# Minibinder variants against a probable Brix domain protein

The target was the probable Brix domain-containing ribosomal biogenesis protein from Candidatus Bathyarchaeota archaeon.

Target sequence: MILLTTSRRPTGRIRTFCRDLSNSIPDVVRVNRGKMSLDGVAEKAIEVEADHIIVVDRWHGGPGKINLFQLSTGLKPVPPIMLLSRIHLRRELKEGTRRVHSSVITVEPEDSPELERIAGHLSKFFGLPVLSLDEAAESYRASMHFSFDSSRHLQITFMILQQMVEIGPRLTLSRLIWEVPS

Starting binder sequence: MSKVEKVFKLYVALKKFPEKRFKRKAKQYPNSPKLREFYYDVYKRYQSELRSDAVEFYKKRGAYEELKKFLS

Computed backbone of the complex, before any changes:
């Protein structure tokens, strides 16, 4: 499992964003942060049998930031930290409550080391193989798709493959931080 | 329960968590060596990193001999 939680005082938009993420990414269990410390989050991860943890925090420069952790002798930070400039919720994309149980990572065909780098890191974190759209559509119904928007910002979208329909949430990233504490 | 004992129980529990996500998932793709290799490699990598982290943690706490009984 992957444990998904927030900082202690999340916005309502962050709460909805986390619900949408948990429905679009396989093997995610969402847990309320409450007053838990990070050590308390690690204990909760053990209870739900999660080997990886996502913490969505408030960030002054946008709707949030995403911190990644691997469960080890405690919470071990994993790159990258993802700083979001914009999000679109499933309801803003007119998608219902469909839960994704199986998915892959797909990457827009663009000669971009940045797309390949983040897709590769998240592939290992989420346990989602990277496939071409053609390969993915043959065996899978959904993908976490990596592309650039019209302003050349990195974008993560969630797609239903045979229909090529975006279900959300949609993430627009302003910055990736690759230097995390070890 | 001591901090060392709690961390040891954590290590034992963590050996089982990635099996469902990675190792078992590899068996769902009998006709794709590429996908089987992907899931198996992610599993092996996580197990190796967990073992390394646990060894270093217990060495620093003077409890490495107790951990060694379970690493065999």
């Amino acid at each position: 499992m992957i444990l998904l939680t927030t900082s202690r005082r999340p916005t309502g938009r962050i709460r909805t964003f986390c619900r949408d993420l948990s429905n679009s990414i396989p093997d995610v269990v969402r847990v309320n942060r409450g007053k838990m410390s990070l050590d308390g989050v690690a204990e909760k991860a053990i209870e739900v049998e999660a080997d990886h943890i996502i913490v969505v925090d408030r960030w002054h420069g946008g709707p949030g930031k995403i911190n990644l952790f691997q469960l080890s002798t405690g919470l071990k930070p994993v790159p990258p930290i993802m700083l979001l400039s914009r999000i679109h919720l499933r309801r803003e994309l007119k998608e219902g409550t469909r839960r994704v149980h199986s998915s892959v990572i797909t990457v827009e065909p663009e000669d971009s080391p940045e797309l390949e780098r983040i897709a590769g890191h998240l592939s290992k974190f989420f346990g989602l193989p990277v496939l071409s759209l053609d390969e993915a559509a043959e065996s899978y119904r959904a993908s976490m798709h990596f592309s650039f928007d019209s302003s050349r910002h990195l974008q993560i979208t969630f797609m239903i493959l045979q229909q090529m329909v975006e279900i959300g949430p949609r993430l627009t990233l302003s910055r990736l931080i690759w230097e995390v504490p070890s | 329960m001591s901090k060392v004992e709690k961390v040891f129980k954590l290590y034992v529990a963590l050996k089982k968590f990635p099996e469902k996500r990675f190792k078992r998932k590899a068996k769902q793709y009998p006709n794709s060596p590429k996908l089987r290799e992907f899931y198996y490699d992610v599993y092996k990598r996580y197990q190796s990193e967990l073992r390394s982290d646990a060894v270093e943690f217990y060495k620093k706490r003077g409890a490495y001999e107790e951990l060694k009984k379970f690493l065999s």

All structures and effects on binding described here were computational predictions, not measurements.

## 1. Mutant P18->S

Where P18->S was made in helix 1 of the starting binder, predicted affinity climbed. Proline and serine both only grazed target D51, and binder F17 lost its packing against target A50, so the contacts did not explain the gain. Removing a proline may have relieved strain in the helix. This mutant became the template, the design on which further changes were made.

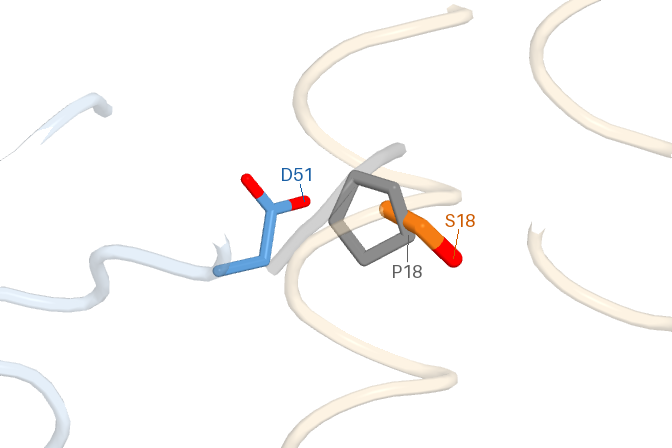
Binder change P18->S near target D51, with the old side chain in gray, the new one in orange and the target in blue. These views use one predicted model apiece and draw its polar contacts as dashes; the description keeps to bonds found in a majority of the models.

## 2. Mutant Y29->L, F38->S, L50->H

Binding was modelled for Y29->L, F38->S and L50->H, which together hurt it severely. In the template, binder loop residue Y29 hydrogen-bonded to and packed against target Y140. On helix 2, binder F38 covered target G127, L128 and P129, while binder L50 met target S72. The mutant could not be placed reliably on the target. Loss of aromatic packing was a plausible cause, although no change was isolated. The template was kept.

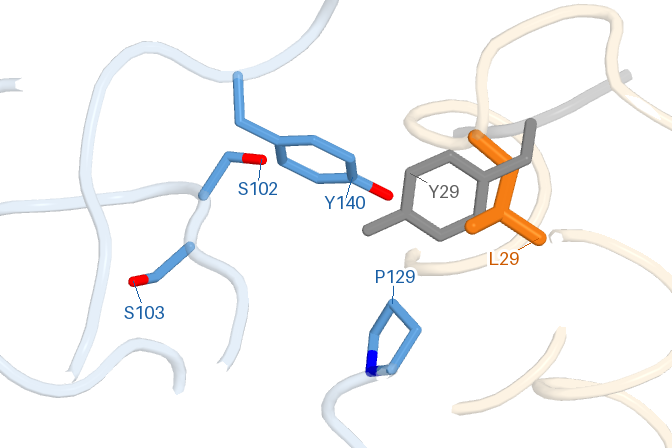
Binder change Y29->L with target S102, S103, P129 and Y140.

## 3. Mutant Y39->H, L50->G

In predicted binding, the mutant carrying Y39->H and L50->G in helix 2 was greatly impaired. Binder Y39 had hydrogen-bonded to the backbone of target G127 and rested against G127 and P129, while binder L50 lay against target S72. No dependable binding pose emerged, and neither change was retained. Histidine may have lacked tyrosine's reach, or glycine may have cost packing and helix stability.

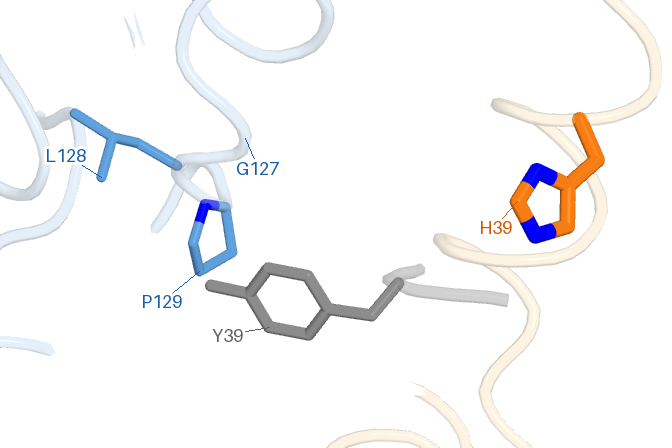
Binder change Y39->H, overlaid on the template's pose, with target G127, L128 and P129.

## 4. Mutant F17->R

Predicted binding was examined for F17->R, and the result was approximate parity with the template. On helix 1, phenylalanine had contacted target I46 and E49, whereas arginine packed against target E49 alone, without forming a salt bridge. Binder K20 and K25 lost their salt bridges to target E49 and D27, respectively, and binder Y39 left target P129. These losses apparently cost little, but the change was not adopted.

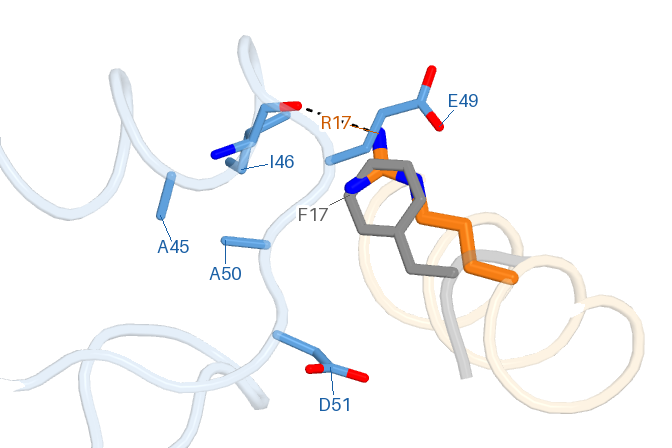
Binder change F17->R with target I46, E49, A50 and D51.

## 5. Mutant L35->F

Where L35->F was made in helix 2, computed affinity was essentially preserved. Leucine had touched target P129, and the larger ring also reached target L131 and Y140. The wider contact brought no clear benefit, suggesting that bulk at this position was not limiting. The template kept leucine.

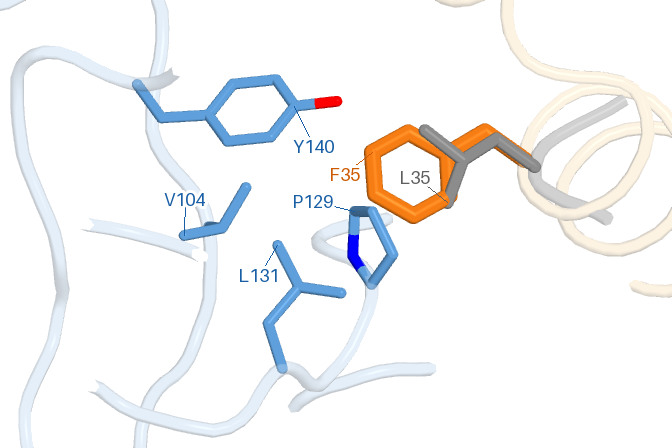
Binder change L35->F with target P129, L131 and Y140.

## 6. Mutant K25->R

Binding was modelled for K25->R in helix 1, which neither helped nor hurt appreciably. Arginine maintained lysine's salt bridge to target D27 and added hydrogen bonds to the backbone of target F126 and G127. Either positive side chain seemed adequate beside the aspartate, and the template stood.

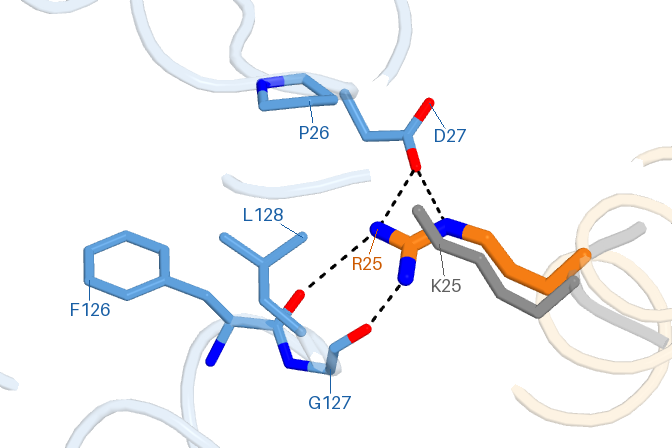
Binder change K25->R with target D27, F126 and G127.

## 7. Mutant K34->M, Y46->I

In predicted binding, the mutant combining K34->M and Y46->I in helix 2 was improved. Binder residue 34 exchanged a marginal contact with target E135 for an equally faint one with target L131. Binder Y46 had packed against target D51, H52 and Q70 and hydrogen-bonded to the backbone of target L71, whereas isoleucine only brushed H52 and Q70.

Elsewhere, binder L10 gained packing against target L71, and binder Y39 lost it against target P129. Removing the bulky tyrosine may have let the helices settle differently, but the contacts gave no clear explanation and neither change was tested alone. Both entered the template.

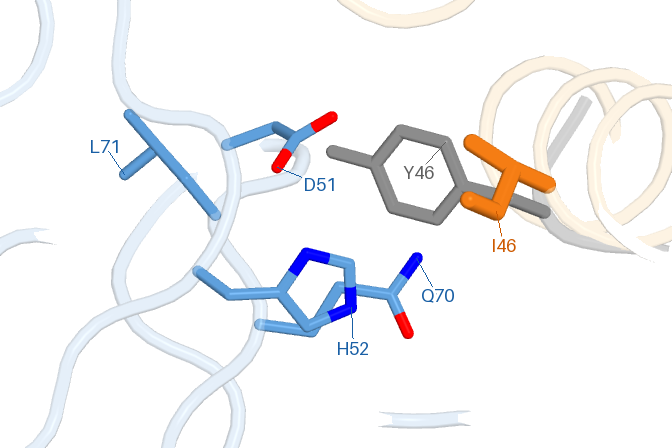
Binder change Y46->I with target D51, H52, Q70 and L71.

## 8. Mutant L10->N, F22->R

Computed binding was examined for L10->N with F22->R, both in helix 1, and it roughly matched that of the template. Binder L10 had contacted target I46, L71, S72 and T73, of which asparagine retained only I46. Binder F22 had skimmed target G127, and arginine found no lasting partner. Binder R21 lost its hydrogen bond to target H52, while binder L14 gained packing against target I46, perhaps in compensation. Neither change was carried forward.

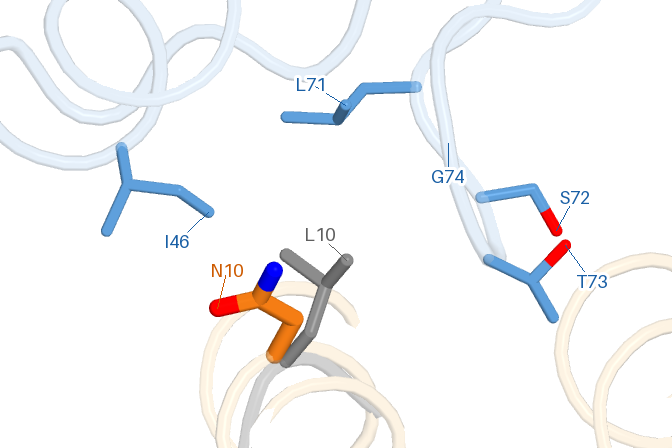
Binder change L10->N with target I46, L71, S72 and T73.

## 9. Mutant R21->N, L35->Y

Where R21->N and L35->Y were made, predicted affinity fell steeply. On helix 1, binder R21 had formed a salt bridge with target D51 and a hydrogen bond with target H52. The shorter, neutral asparagine scarcely reached target M1 and D51. Binder residue 35 moved from target P129 to G127, packing there and hydrogen-bonding to its backbone. Binder Y29 gained contacts with target P129 and the backbone of target S103.

Because an aromatic ring had been tolerated at binder position 35, the lost arginine was the likelier cause, although tyrosine could not be excluded. The template was retained.

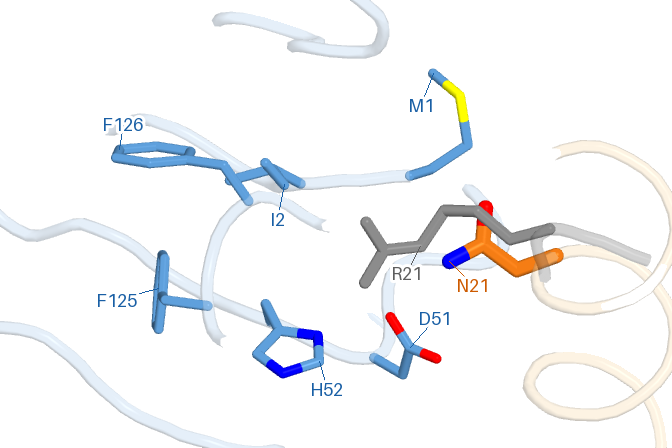
Binder change R21->N with target M1, D51, H52, F125 and F126.

## 10. Mutant F17->R, S18->E, L35->A

Binding was modelled for F17->R, S18->E and L35->A, which together helped it. Binder residue 17 gave up target I46 but kept its packing against target E49 and added a salt bridge to it. Where serine had only grazed target D51, binder E18 hydrogen-bonded to the backbone of target M1, despite lying near the like charge of D51. Binder A35 met target Y140 in place of P129.

The pose shifted, bringing binder Y11 onto target L71 and S72 and binder L14 onto target E49. Binder V7 left target T73, and binder L10 left target L71 and S72. As F17->R alone had been neutral in an earlier template, the gain may have depended on this new seating. All three changes entered the template.

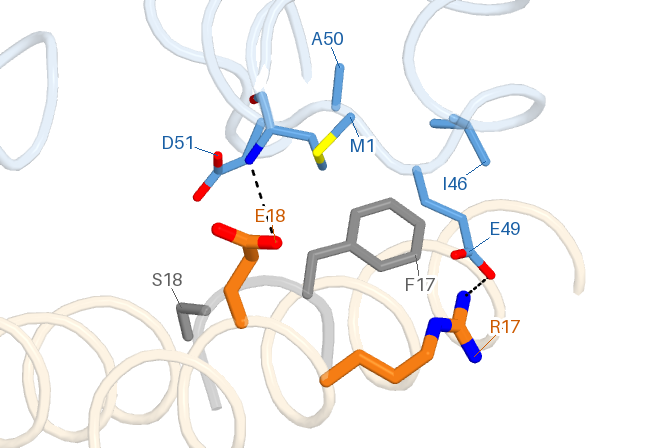
Binder changes F17->R and S18->E with target M1, I46, E49 and D51.

## 11. Mutant Y11->F

In predicted binding, the Y11->F mutant was effectively unchanged. Either ring on helix 1 lay against target L71 and S72, which suggested that the tyrosine hydroxyl contributed little. The template kept tyrosine.

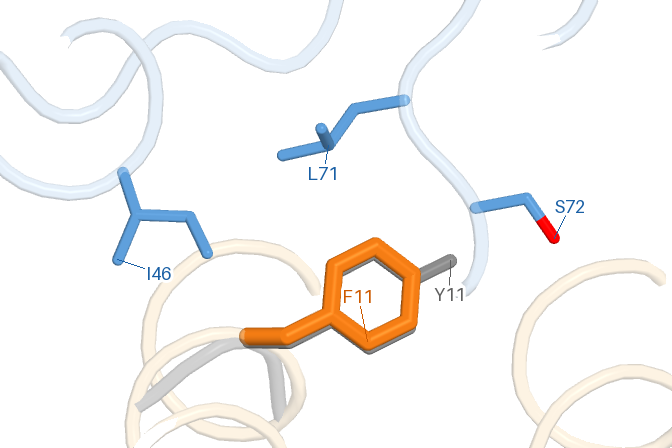
Binder change Y11->F with target I46, L71 and S72.

## 12. Mutant F38->W, E49->K

Predicted binding was examined for F38->W with E49->K in helix 2, and the result was a large loss relative to the template. Tryptophan kept phenylalanine's contacts with target G127, L128 and P129 and extended to target S123 and K124. Binder E49 had hydrogen-bonded to target Q70, whereas lysine only brushed target Q70 and S72.

The pose moved, with binder L14 leaving target E49 to replace binder Y11 at target L71 and S72, and binder V7 returning to target T73. Either the larger ring or the lost hydrogen bond could have unseated the binder. Both changes were dropped.

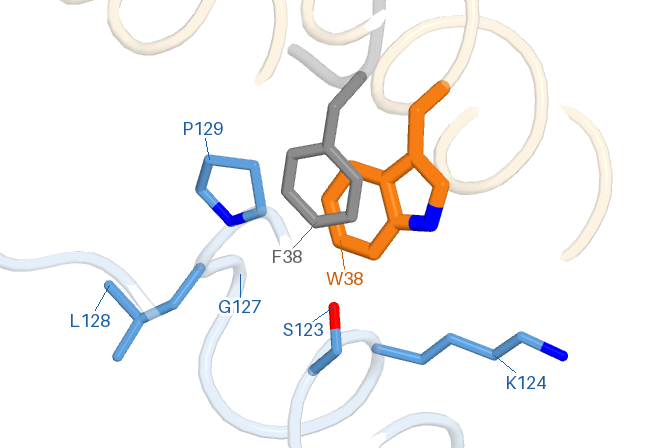
Binder change F38->W with target S123, K124, G127, L128 and P129.

## 13. Mutant E18->R, E49->K

Where E18->R and E49->K were made, the binder's computed affinity dropped sharply. Binder R18 packed against target D51 and formed a salt bridge with it, but the hydrogen bond to the target M1 backbone disappeared. Binder K49 lost the bond to target Q70 and made no stable contact. Binder R21 also lost its salt bridge to target D27, and binder R45 its hold on target K124.

The new charge pair apparently could not offset these losses, and the template stood. E49->K was common to this mutant and the previous one, but was never tested alone.

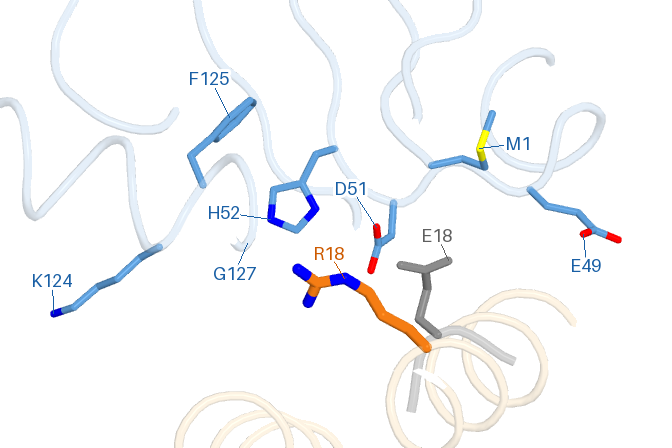
Binder change E18->R with target M1, E49, D51 and H52.

## 14. Mutant L14->A, A35->G, F38->D

Binding was modelled for L14->A, A35->G and F38->D, which jointly weakened it greatly. In the template, binder L14 lay against target E49, A50 and D51, binder A35 against target Y140, and binder F38 against target G127 to P129. The mutant took a different pose, in which alanine met target S72, glycine grazed target S123 and V130, and aspartate had no persistent partner. Stripping nonpolar surface from both helices probably removed support for the previous pose. None of the changes was kept.

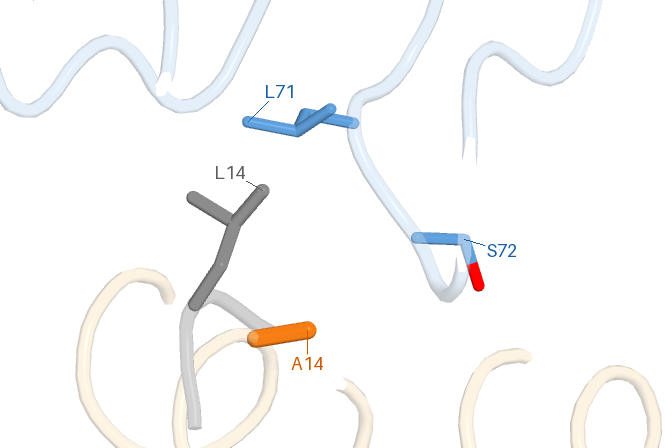
Binder change L14->A, with the template overlaid on the new pose, beside target L71 and S72.

## 15. Mutant E18->L

In predicted binding, the E18->L mutant was severely impaired. Leucine packed against target D51 and removed the like-charge pairing, but its side chain could not hydrogen-bond to the target M1 backbone. The pose shifted, with binder L14 moving from target E49 to replace binder Y11 at target L71 and S72, and binder V7 regaining target T73. This single change suggested that glutamate's polar contact helped to hold the template's pose and outweighed any repulsion. Glutamate was retained.

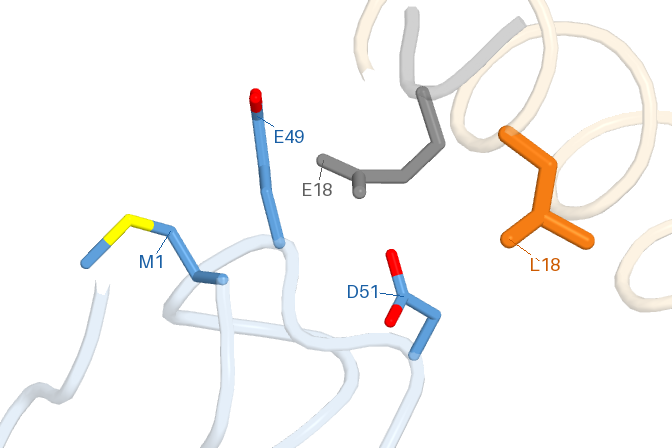
Binder change E18->L with target M1, E49 and D51.

## Final design and target preferences

Mutant 10 was the best design overall and was predicted to bind far better than the starting binder, with a confidently modelled interface. It differed from the start by F17->R, P18->E, K34->M, L35->A and Y46->I.

Final binder sequence: MSKVEKVFKLYVALKKREEKRFKRKAKQYPNSPMAREFYYDVYKRIQSELRSDAVEFYKKRGAYEELKKFLS

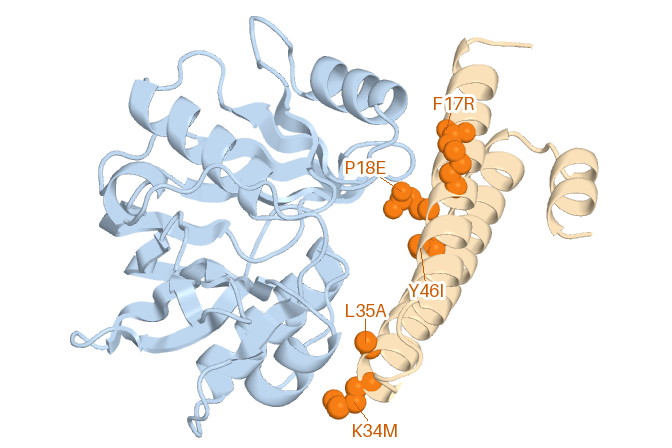
The final complex, with the target in pale blue, the binder in pale orange and side chains that differ from the start as orange spheres.

On helix 1, the predictions favored glutamate at binder position 18, hydrogen-bonded to the target M1 backbone. They also supported an aromatic ring at position 11 against target L71 and S72, and leucine at 14 against the target loop from E49 to D51. Basic binder residues faced the target's acids, with K15 at target D51, R17 at target E49, and R21 and K25 at target D27.

On helix 2, the favored arrangement placed binder F38 over target G127 to P129, binder Y39 against target P129 and Y140, and binder E49 in a hydrogen bond with target Q70. Binder loop residue Y29 also packed against target Y140. Support for binder positions 14, 21, 29, 38, 39 and 49 came only from combined changes.

The predictions argued against proline or leucine at binder position 18 and, less certainly, against shortening binder R21, replacing binder F38 or reversing the charge of binder E18 or E49. Added contacts alone, as at binder positions 25 and 35, brought no clear predicted gain.